Client: The target is a Trm112 family protein from an Acidimicrobiaceae bacterium, possibly just one domain: MALDTFLLELIEDPADHGVLRYVASRDVLYNPRTRQAYDVRDDIPVLLTSEVRAVDAAEHEEIMNDPSGRDTGRP

The starting antibody Fv is: VH: QVQLQQSGAELVRPGTSVKVSCKASGYKFTYSVIEWIKQRPGQGLEWIGVIAILYGIANYNEKFRVKATLTADKSSSTAYMQLSSLTSDDSAVYFCARNNAAYWGQGTLVTVSA VL: DIVMTQAAPSVPVTPGESVSISCRSSKSVEDPNGIVELFWFLQRPGQSPQVLIYRLSKLASGVPDRFSGSGSGTAFTLRISRVEAEDVGVYYCMQNFNVRYTFGSGTRLEIK

The two are predicted to dock like this:
Amino acid sequence: MALDTFLLELIEDPADHGVLRYVASRDVLYNPRTRQAYDVRDDIPVLLTSEVRAVDAAEHEEIMNDPSGRDTGRP
Amino acid sequence: QVQLQQSGAELVRPGTSVKVSCKASGYKFTYSVIEWIKQRPGQGLEWIGVIAILYGIANYNEKFRVKATLTADKSSSTAYMQLSSLTSDDSAVYFCARNNAAYWGQGTLVTVSA
Amino acid sequence: DIVMTQAAPSVPVTPGESVSISCRSSKSVEDPNGIVELFWFLQRPGQSPQVLIYRLSKLASGVPDRFSGSGSGTAFTLRISRVEAEDVGVYYCMQNFNVRYTFGSGTRLEIK
């Protein structure tokens, strides 16, 4: 299942407070400014800076070009 | 084994308040939302509102904006709904549910009786 | 608010046959990316509701594939093939488009 719409409107990166790119098919909340991703597990975003992973150039392109991607925050 | 365990049945008088609890286990409560849904006897489901636990921010069905107050305690993994100025129309089963109503508590019967 | 209408309060069905349950929304529940925030729930007698379908047609975990969702515009359908006794209960549609969730009035499935 995907993240709750209300939650998506509120989510920001815990470190820089900016929007994240959500891609449901990849279960990821991605920060293109830092090239780091937070996992989504069982529809729960793991918004912990201690649990981020680095994203390489190939994955960056895949995430940013996914047509199902949406930015967090209010539309 | 996601579980939402709700507090027990309440019998209360008109004009008073009641606070229903919803204790979560089996997942990271802090990063979730909890929704609240009303069901009067023999009737359908009516959405009350939602609280985003991490931010402590709630969004309400306009019908319930004055009636209900949604809060949460992260340290106890418990969400709360307080109903104020109770009338007989508030007699119902109240459910809590997680993200997109994917997991539901067992319900709490609230009976408002003079 | 977006009003969800289930015109049929009940639908009888013979075990083993198929049934469709209809739901209509007063407005579109499709976001700019084409995602339709339409859900179906089953409430069995004496139980809490359970999610069956999310985002129009996606099957929730653990739900048998004899349940399917479809629709376009403002008209939506839950189809149950090979109905079993355990399918008895009330079916609700719900929308979560604008973070102001609304449920349909429910359709009771009754086995003949």
């Amino acid at each position: 299942m995907a993240l709750d719409t209300f939650l998506l409107e509120l989510i920001e990166d815990p470190a820089d407070h900016g929007v994240l790119r959500y891609v449901a098919s990849r279960d990821v909340l991605y920060n293109p400014r830092t090239r780091q991703a937070y996992d989504v597990r069982d529809d729960i975003p793991v918004l912990l800076t201690s649990e981020v992973r680095a994203v390489d150039a190939a994955e960056h392109e895949e995430i940013m070009n996914d047509p199902s991607g949406r930015d967090t925050g209010r539309p | 084994q996601v579980q939402l365990q709700q507090s027990g049945a309440e019998l209360v008088r008109p004009g008073t308040s009641v606070k229903v609890s919803c204790k979560a286990s089996g997942y990271k409560f802090t990063y979730s939302v909890i929704e609240w849904i009303k069901q009067r006897p023999g009737q359908g489901l009516e959405w009350i509102g939602v609280i985003a636990i991490l931010y402590g921010i709630a969004n309400y069905n306009e019908k319930f904006r004055v009636k209900a107050t949604l809060t949460a305690d992260k340290s106890s993994s418990t969400a709360y709904m307080q109903l104020s100025s109770l009338t007989s129309d508030d007699s119902a089963v109240y459910f809590c549910a997680r993200n997109n109503a994917a997991y539901w508590g067992q319900g709490t019967l609230v009976t408002v009786s003079a | 608010d977006i009003v969800m209408t289930q015109a049929a309060p009940s639908v009888p069905v013979t075990p083993g046959e198929s049934v469709s349950i209809s739901c209509r929304s007063s407005k579109s529940v499709e976001d700019p990316n084409g995602i339709v925030e339409l859900f179906w729930f089953l409430q069995r007698p004496g139980q809490s509701p359970q999610v069956l379908i999310y985002r129009l047609s996606k099957l929730a975990s653990g739900v048998p594939d004899r349940f399917s969702g479809s629709g376009s515009g403002t008209a939506f359908t839950l189809r149950i093939s090979r109905v079993e006794a355990e399918d008895v209960g009330v079916y609700y549609c719900m929308q979560n488009f604008n973070v102001r969730y609304t449920f349909g009035s429910g359709t009771r499935l009754e086995i003949k």

Where do they meet?

Consultant: VH covers the target's Phe6, Leu7 and Leu10, on a helix, and the loop from Asp42 to Leu48. Both chains reach the target's N-terminal residues, including Met1 and Asp4. All structures and binding effects here are predicted by computation, not measured.

Numbering is sequential along each chain. Binder residues carry VH or VL, and the rest are the target's. Each variant is built on and compared with the parent sequence, the best design so far.

Client: What happens with VH p.Tyr27Thr and VL p.Asn96Asp?

Consultant: VH Tyr27 rests against Ile44, while VL Asn96 grazes Asp4 and Thr5. The variant ranks far worse, and no reliable pose emerges. Lost aromatic packing or repulsion from Asp4 could be responsible.

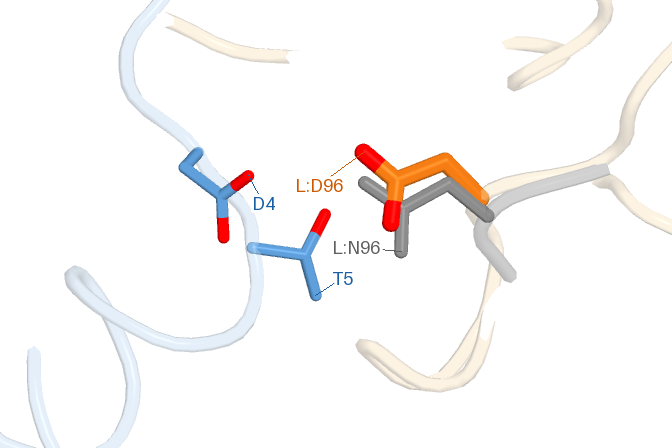
VL p.Asn96Asp near Asp4 and Thr5, overlaid on the parent pose, with the old side chain gray, the new one orange and target residues blue. Dashes in these pictures mark polar contacts in a single prediction; only those that persist from model to model count as bonds in the text.

Client: And VH p.Lys28Leu with VL p.Ala60Val?

Consultant: VH Lys28, in CDR-H1, brushes Ile44 and Glu51, and VL Ala60 brushes Met1. This pair is predicted to improve binding and joins the parent sequence. VH Leu28 packs against Val46, while VL Val60 stays marginal. The new hydrophobic contact is a plausible reason, though neither edit is isolated.

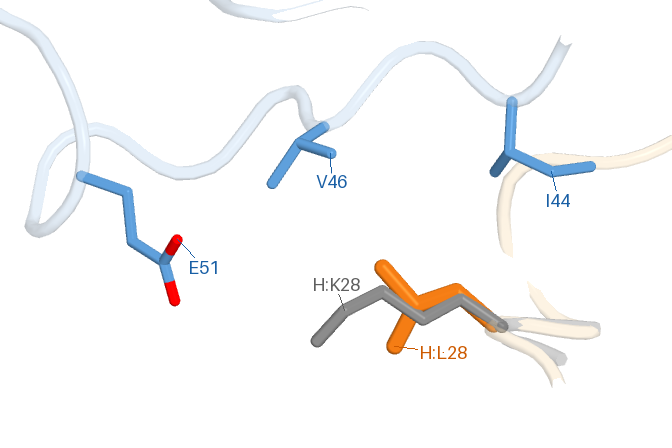
VH p.Lys28Leu with Ile44, Val46 and Glu51.

Client: What about VL p.Tyr101Thr?

Consultant: VL Tyr101, in CDR-L3, hydrogen-bonds to Asp4. The edit is predicted to be harmless, but brings no gain and is not kept. Threonine makes no lasting contact, while VL Asn96 picks up a hydrogen bond to Asp4, which may compensate.

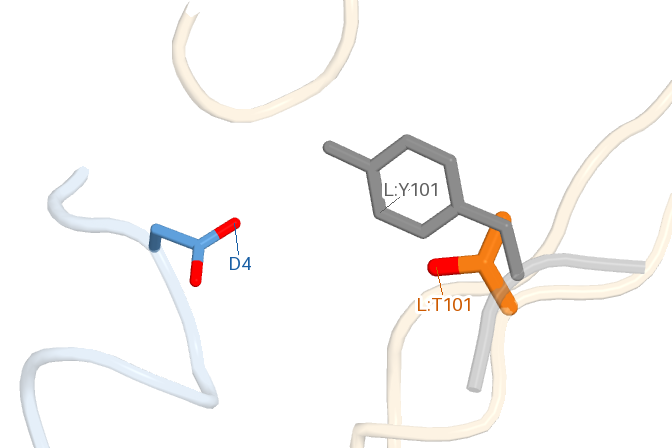
VL p.Tyr101Thr beside Asp4.

Client: How do VH p.Val33Ile and VH p.Arg98Tyr fare?

Consultant: VH Val33 lies against Asp4 and Leu7. VH Arg98, in CDR-H3, forms a salt bridge with Asp42, hydrogen-bonds to its backbone and leans on Ile44. The variant underperforms badly in silico, with no dependable pose. Tyrosine cannot supply the positive charge, and isoleucine may crowd the helix; either could matter.

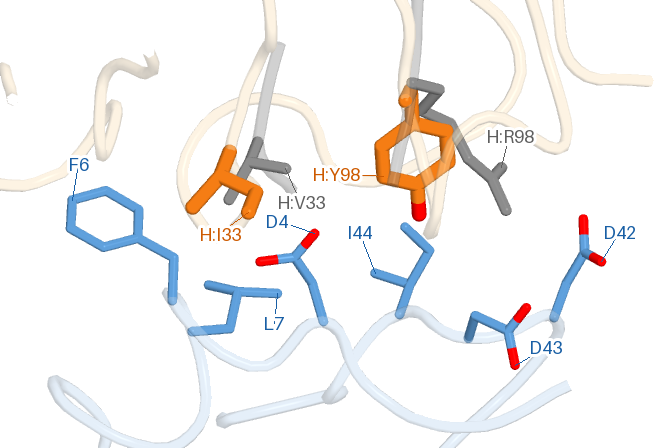
VH p.Val33Ile and VH p.Arg98Tyr overlaid on the parent pose, with Asp4, Leu7, Asp42 and Ile44.

Client: What does VH p.Leu28Glu do?

Consultant: It replaces the leucine touching Val46, and is predicted to impair binding. Glutamate only skims Ile44, and VH Asn100 loses its packing against Met1, although VL Asn33 gains contacts with Pro67 and Gly69. With both lysine and glutamate making only glancing contact, this spot seems to suit a nonpolar side chain.

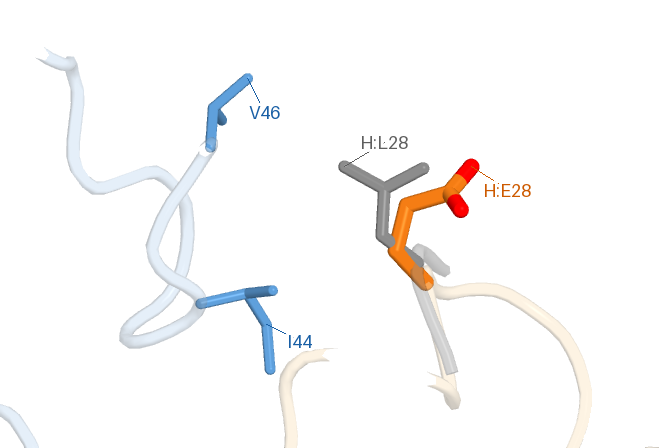
VH p.Leu28Glu with Ile44 and Val46.

Client: And VH p.Ser32Ala plus VH p.Ala58Thr?

Consultant: VH Ser32 lightly touches Ile44, as VH Ala58 does Phe6. The pair ranks worse. VH Ala32 has no stable contact, and VH Thr58 remains peripheral. VH Asn99 gains packing against Asp43, but the salt bridge from VH Arg98 to Asp42 disappears, which may contribute.

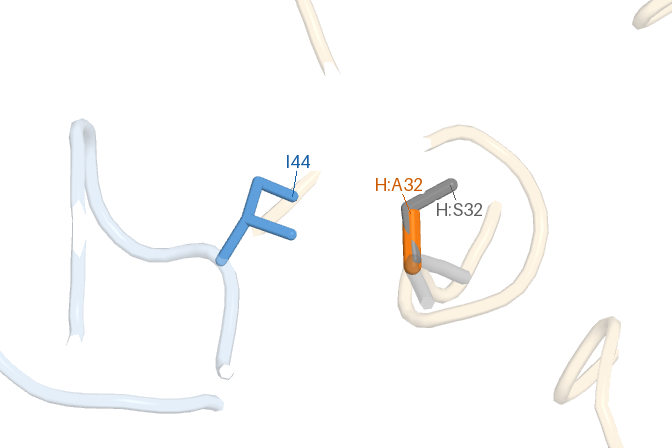
VH p.Ser32Ala beside Ile44.

Client: What about VH p.Asn100Asp with VL p.Tyr54Ala?

Consultant: Both original residues pack against Met1. VH Asn100 also hydrogen-bonds to the backbone of Ala2, and framework residue VL Tyr54 to that of Met1. The combination is predicted to be very harmful. The pose changes, and neither replacement holds a contact. Removing the ring, or adding negative charge near Asp4, may dislodge the target's N-terminus.

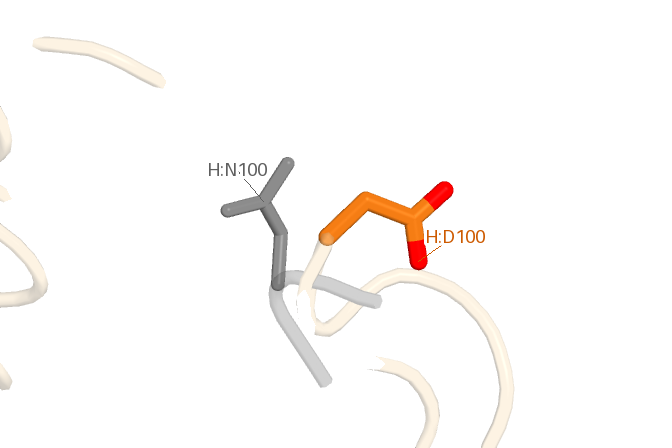
VH p.Asn100Asp, with the parent binder overlaid on the new pose and no target residue close enough to draw.

Client: Suppose the edits are VL p.Asn33Arg and VL p.Tyr54Phe?

Consultant: VL Asn33 skirts Pro67, Ser68 and Gly69, while VL Tyr54 holds Met1. The ranking is essentially unchanged, so the parent sequence stays. VL Arg33 contacts Ser68 and Arg70 and hydrogen-bonds to the Ser68 backbone. VL Phe54 keeps the Met1 packing without the hydrogen bond. The ring may suffice, or a gain and a loss may cancel.

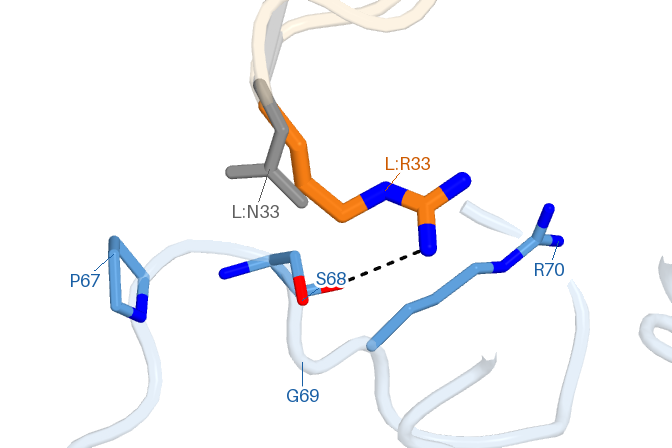
VL p.Asn33Arg with Pro67, Ser68, Gly69 and Arg70.

Client: What does VH p.Tyr31Phe do?

Consultant: VH Tyr31 nestles against Pro45, Leu47 and Leu48. The variant outperforms in silico and becomes the parent sequence. Phenylalanine keeps the same partners, so the contacts alone don't explain the gain. This nonpolar patch probably prefers a ring without a hydroxyl, which is costly to take out of water.

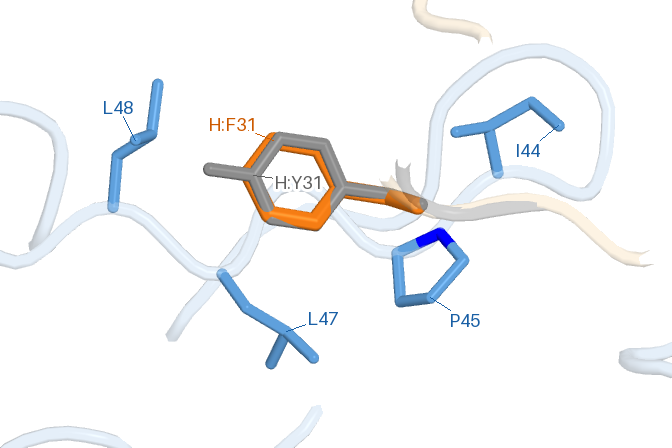
VH p.Tyr31Phe with Ile44, Pro45, Leu47 and Leu48.

Client: And VH p.Ala58Thr with VL p.Glu37Asp?

Consultant: VH Ala58 grazes Phe6, and VL Glu37 has no consistent partner. Together the edits are predicted to be harmless, and neither is carried forward. VH Thr58 just reaches Phe6, and VL Asp37 just reaches Thr5. Contacts from VH Val33 to Asp4 and VL Asn96 to Thr5 drop out, apparently at little cost.

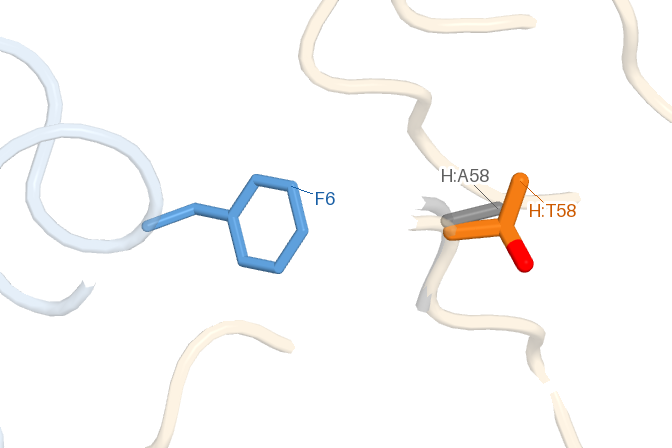
VH p.Ala58Thr beside Phe6.

Client: How about VH p.Ser32Ala with VH p.Ile57Arg?

Consultant: VH Ser32 brushes Ile44, and VH Ile57, in CDR-H2, sits against Leu10. This variant ranks worse. VH Arg57 still meets Leu10, but VH Ala32 loses its contact. Despite new contacts from VH Asn99 and VH Asn100, VH Tyr27 leaves Ile44 and VH Arg98 loses its salt bridge, suggesting a disturbed grip on that loop.

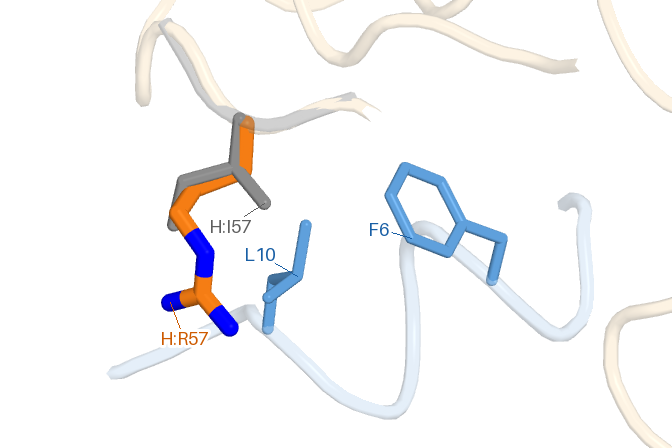
VH p.Ile57Arg with Phe6 and Leu10.

Client: What does VH p.Ser32Ala do alone?

Consultant: The serine makes only that light contact with Ile44. Replacing it is predicted to impair binding severely. Alanine grazes Ile44 too, so the contacts offer no explanation. The serine hydroxyl may help shape CDR-H1, which would fit the decline of every variant carrying this edit.

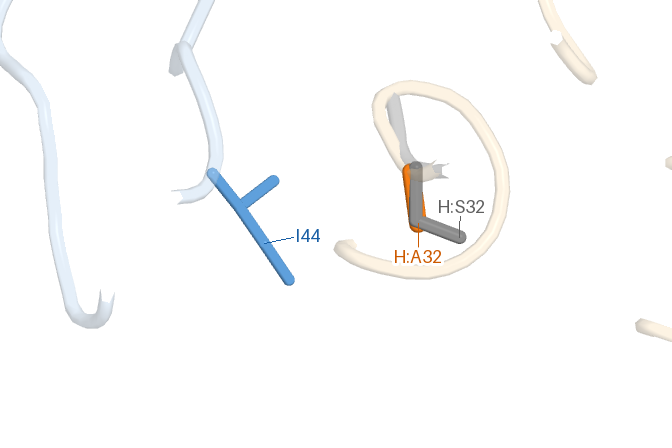
VH p.Ser32Ala near Ile44.

Client: And VH p.Asn59Pro with VL p.Arg55His?

Consultant: VH Asn59 packs against Phe6, while VL Arg55 skims Ala2 and Ala24. The variant ranks about level and is not adopted. VH Pro59 retains Phe6, which VH Val33 now also meets, and VL His55 skims Ala2. VL Asn96 and VL Val99 lose contacts with Thr5, so the changes may balance.

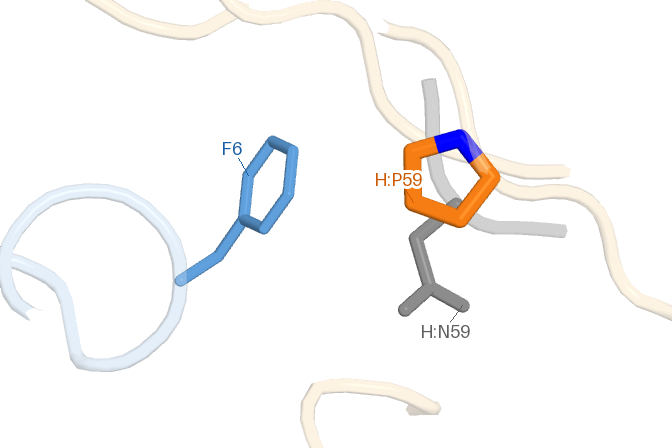
VH p.Asn59Pro beside Phe6.

Client: What about VH p.Phe31Met and VL p.Tyr54Lys?

Consultant: VH Phe31 covers Pro45, Leu47 and Leu48, and VL Tyr54 lies against Met1. The pair ranks far worse and cannot be placed on the target with confidence. Both edits trade a rigid ring for a flexible chain, plausibly weakening hydrophobic packing, but their effects cannot be separated.

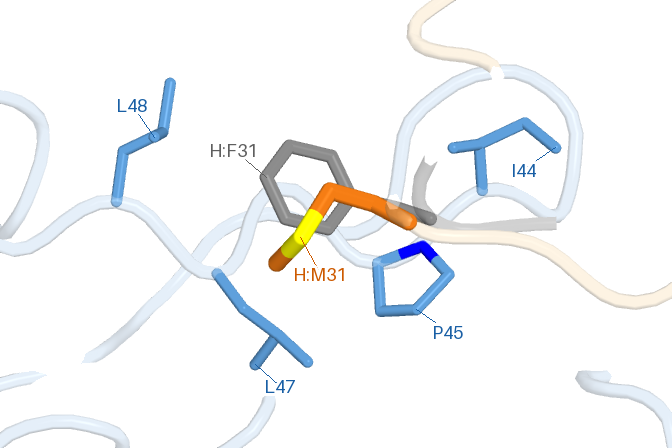
VH p.Phe31Met overlaid on the parent pose, with Ile44, Pro45, Leu47 and Leu48.

Client: How does VH p.Val33Ala fare?

Consultant: VH Val33 touches both Asp4 and Leu7. The edit is predicted to be harmful. Alanine keeps only Leu7, and a new hydrogen bond from VL Asn96 to Thr5 does not make up the difference. The smaller side chain probably leaves the space underfilled.

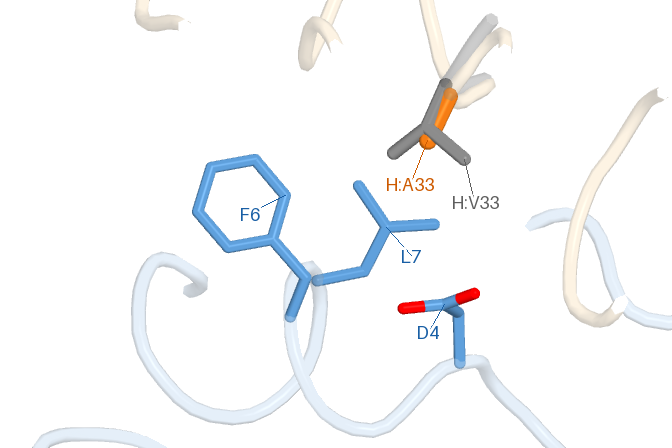
VH p.Val33Ala with Asp4, Phe6 and Leu7.

Client: And VH p.Ala58Thr by itself?

Consultant: VH Ala58 sits at the fringe of Phe6. The edit is predicted to be harmless, leaving the parent sequence as it is. Threonine is equally peripheral, which suggests a tolerant position and points to VH p.Ser32Ala as the liability in their earlier pairing.

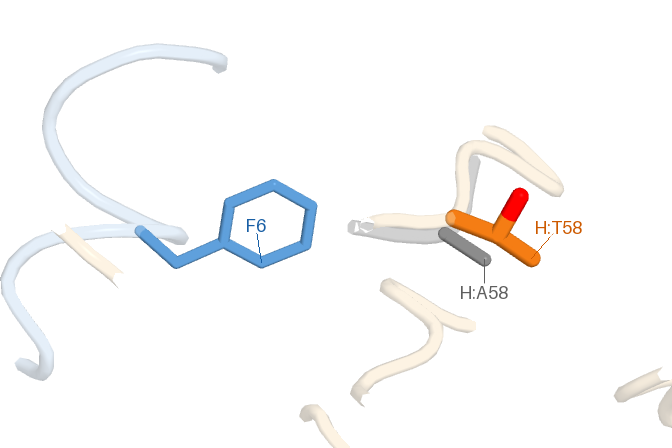
VH p.Ala58Thr near Phe6.

Client: What happens with VH p.Leu54Ile and VH p.Arg98Val?

Consultant: VH Leu54 brushes Leu47, while VH Arg98 engages Asp42 and Ile44. The variant underperforms by a wide margin in silico. Neither replacement keeps a contact, and VH Asn100 lets go of Met1, though VH Tyr55 gains a hydrogen bond to the Leu10 backbone and VL Phe39 meets Met1. Losing arginine seems the likelier cause, although that edit is not isolated.

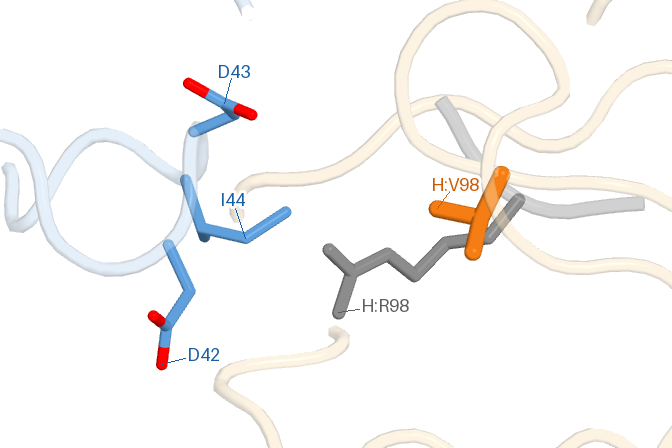
VH p.Arg98Val with Asp42, Asp43 and Ile44.

Client: And VL p.Asn96Pro with VL p.Tyr101Lys?

Consultant: In this parent sequence, the VL Asn96 backbone hydrogen-bonds to Thr5, and VL Tyr101 only grazes Asp4. The pair is predicted to be helpful and is kept. VL Pro96 preserves the backbone bond, and VL Lys101 forms a salt bridge with Asp4. VH Ile57 gains Phe6, while VH Asn100 loses its Met1 packing and its backbone bond to Asp4. Lysine may ease the repulsion between Asp4 and nearby VH Glu35, and proline may stiffen CDR-L3; neither can take sole credit.

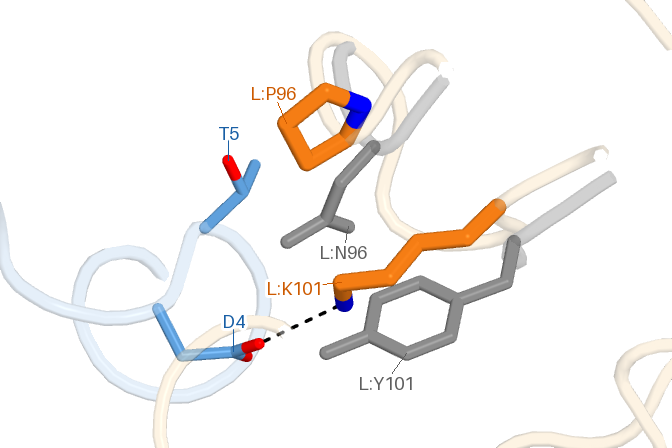
VL p.Asn96Pro and VL p.Tyr101Lys with Asp4 and Thr5.

Client: Which design comes out best overall?

Consultant: That one, combining VH p.Lys28Leu and VH p.Tyr31Phe with VL p.Ala60Val, VL p.Asn96Pro and VL p.Tyr101Lys. It ranks far better than the start, with a confidently predicted interface.

Its sequence is: VH: QVQLQQSGAELVRPGTSVKVSCKASGYLFTFSVIEWIKQRPGQGLEWIGVIAILYGIANYNEKFRVKATLTADKSSSTAYMQLSSLTSDDSAVYFCARNNAAYWGQGTLVTVSA VL: DIVMTQAAPSVPVTPGESVSISCRSSKSVEDPNGIVELFWFLQRPGQSPQVLIYRLSKLVSGVPDRFSGSGSGTAFTLRISRVEAEDVGVYYCMQPFNVRKTFGSGTRLEIK

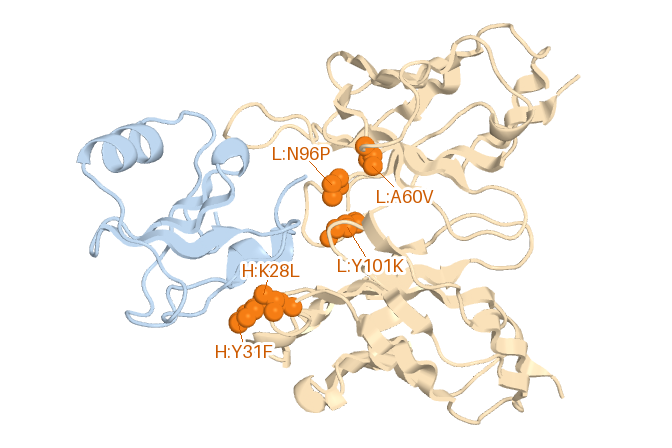
The whole final complex, with the target pale blue, the binder pale orange and side chains that differ from the start as orange spheres.

Client: So what does this target want from a binder?

Consultant: Along Ile44 to Leu48, the predictions favor hydrophobic packing from VH Tyr27, VH Leu28 and VH Phe31. The phenylalanine is the one improvement shown by a single edit. On the helix, VH Val33 fits against Leu7, while CDR-H2 and VL Val99 cover Phe6 and VH Tyr55 and VH Ile57 cover Leu10. Met1 appears to suit an aromatic ring at VL position 54.

They also favor positive partners for the target's acids: VH Arg98 for Asp42, and VL Lys101, accompanied by VL Pro96, for Asp4.

Single edits argue against glutamate at VH position 28 and alanine at VH positions 32 and 33, even though VH Ser32 hardly meets the target. Paired edits suggest, less certainly, avoiding new acids near Asp4, the loss of VH Arg98, and the removal of rings facing Met1 or the hydrophobic loop.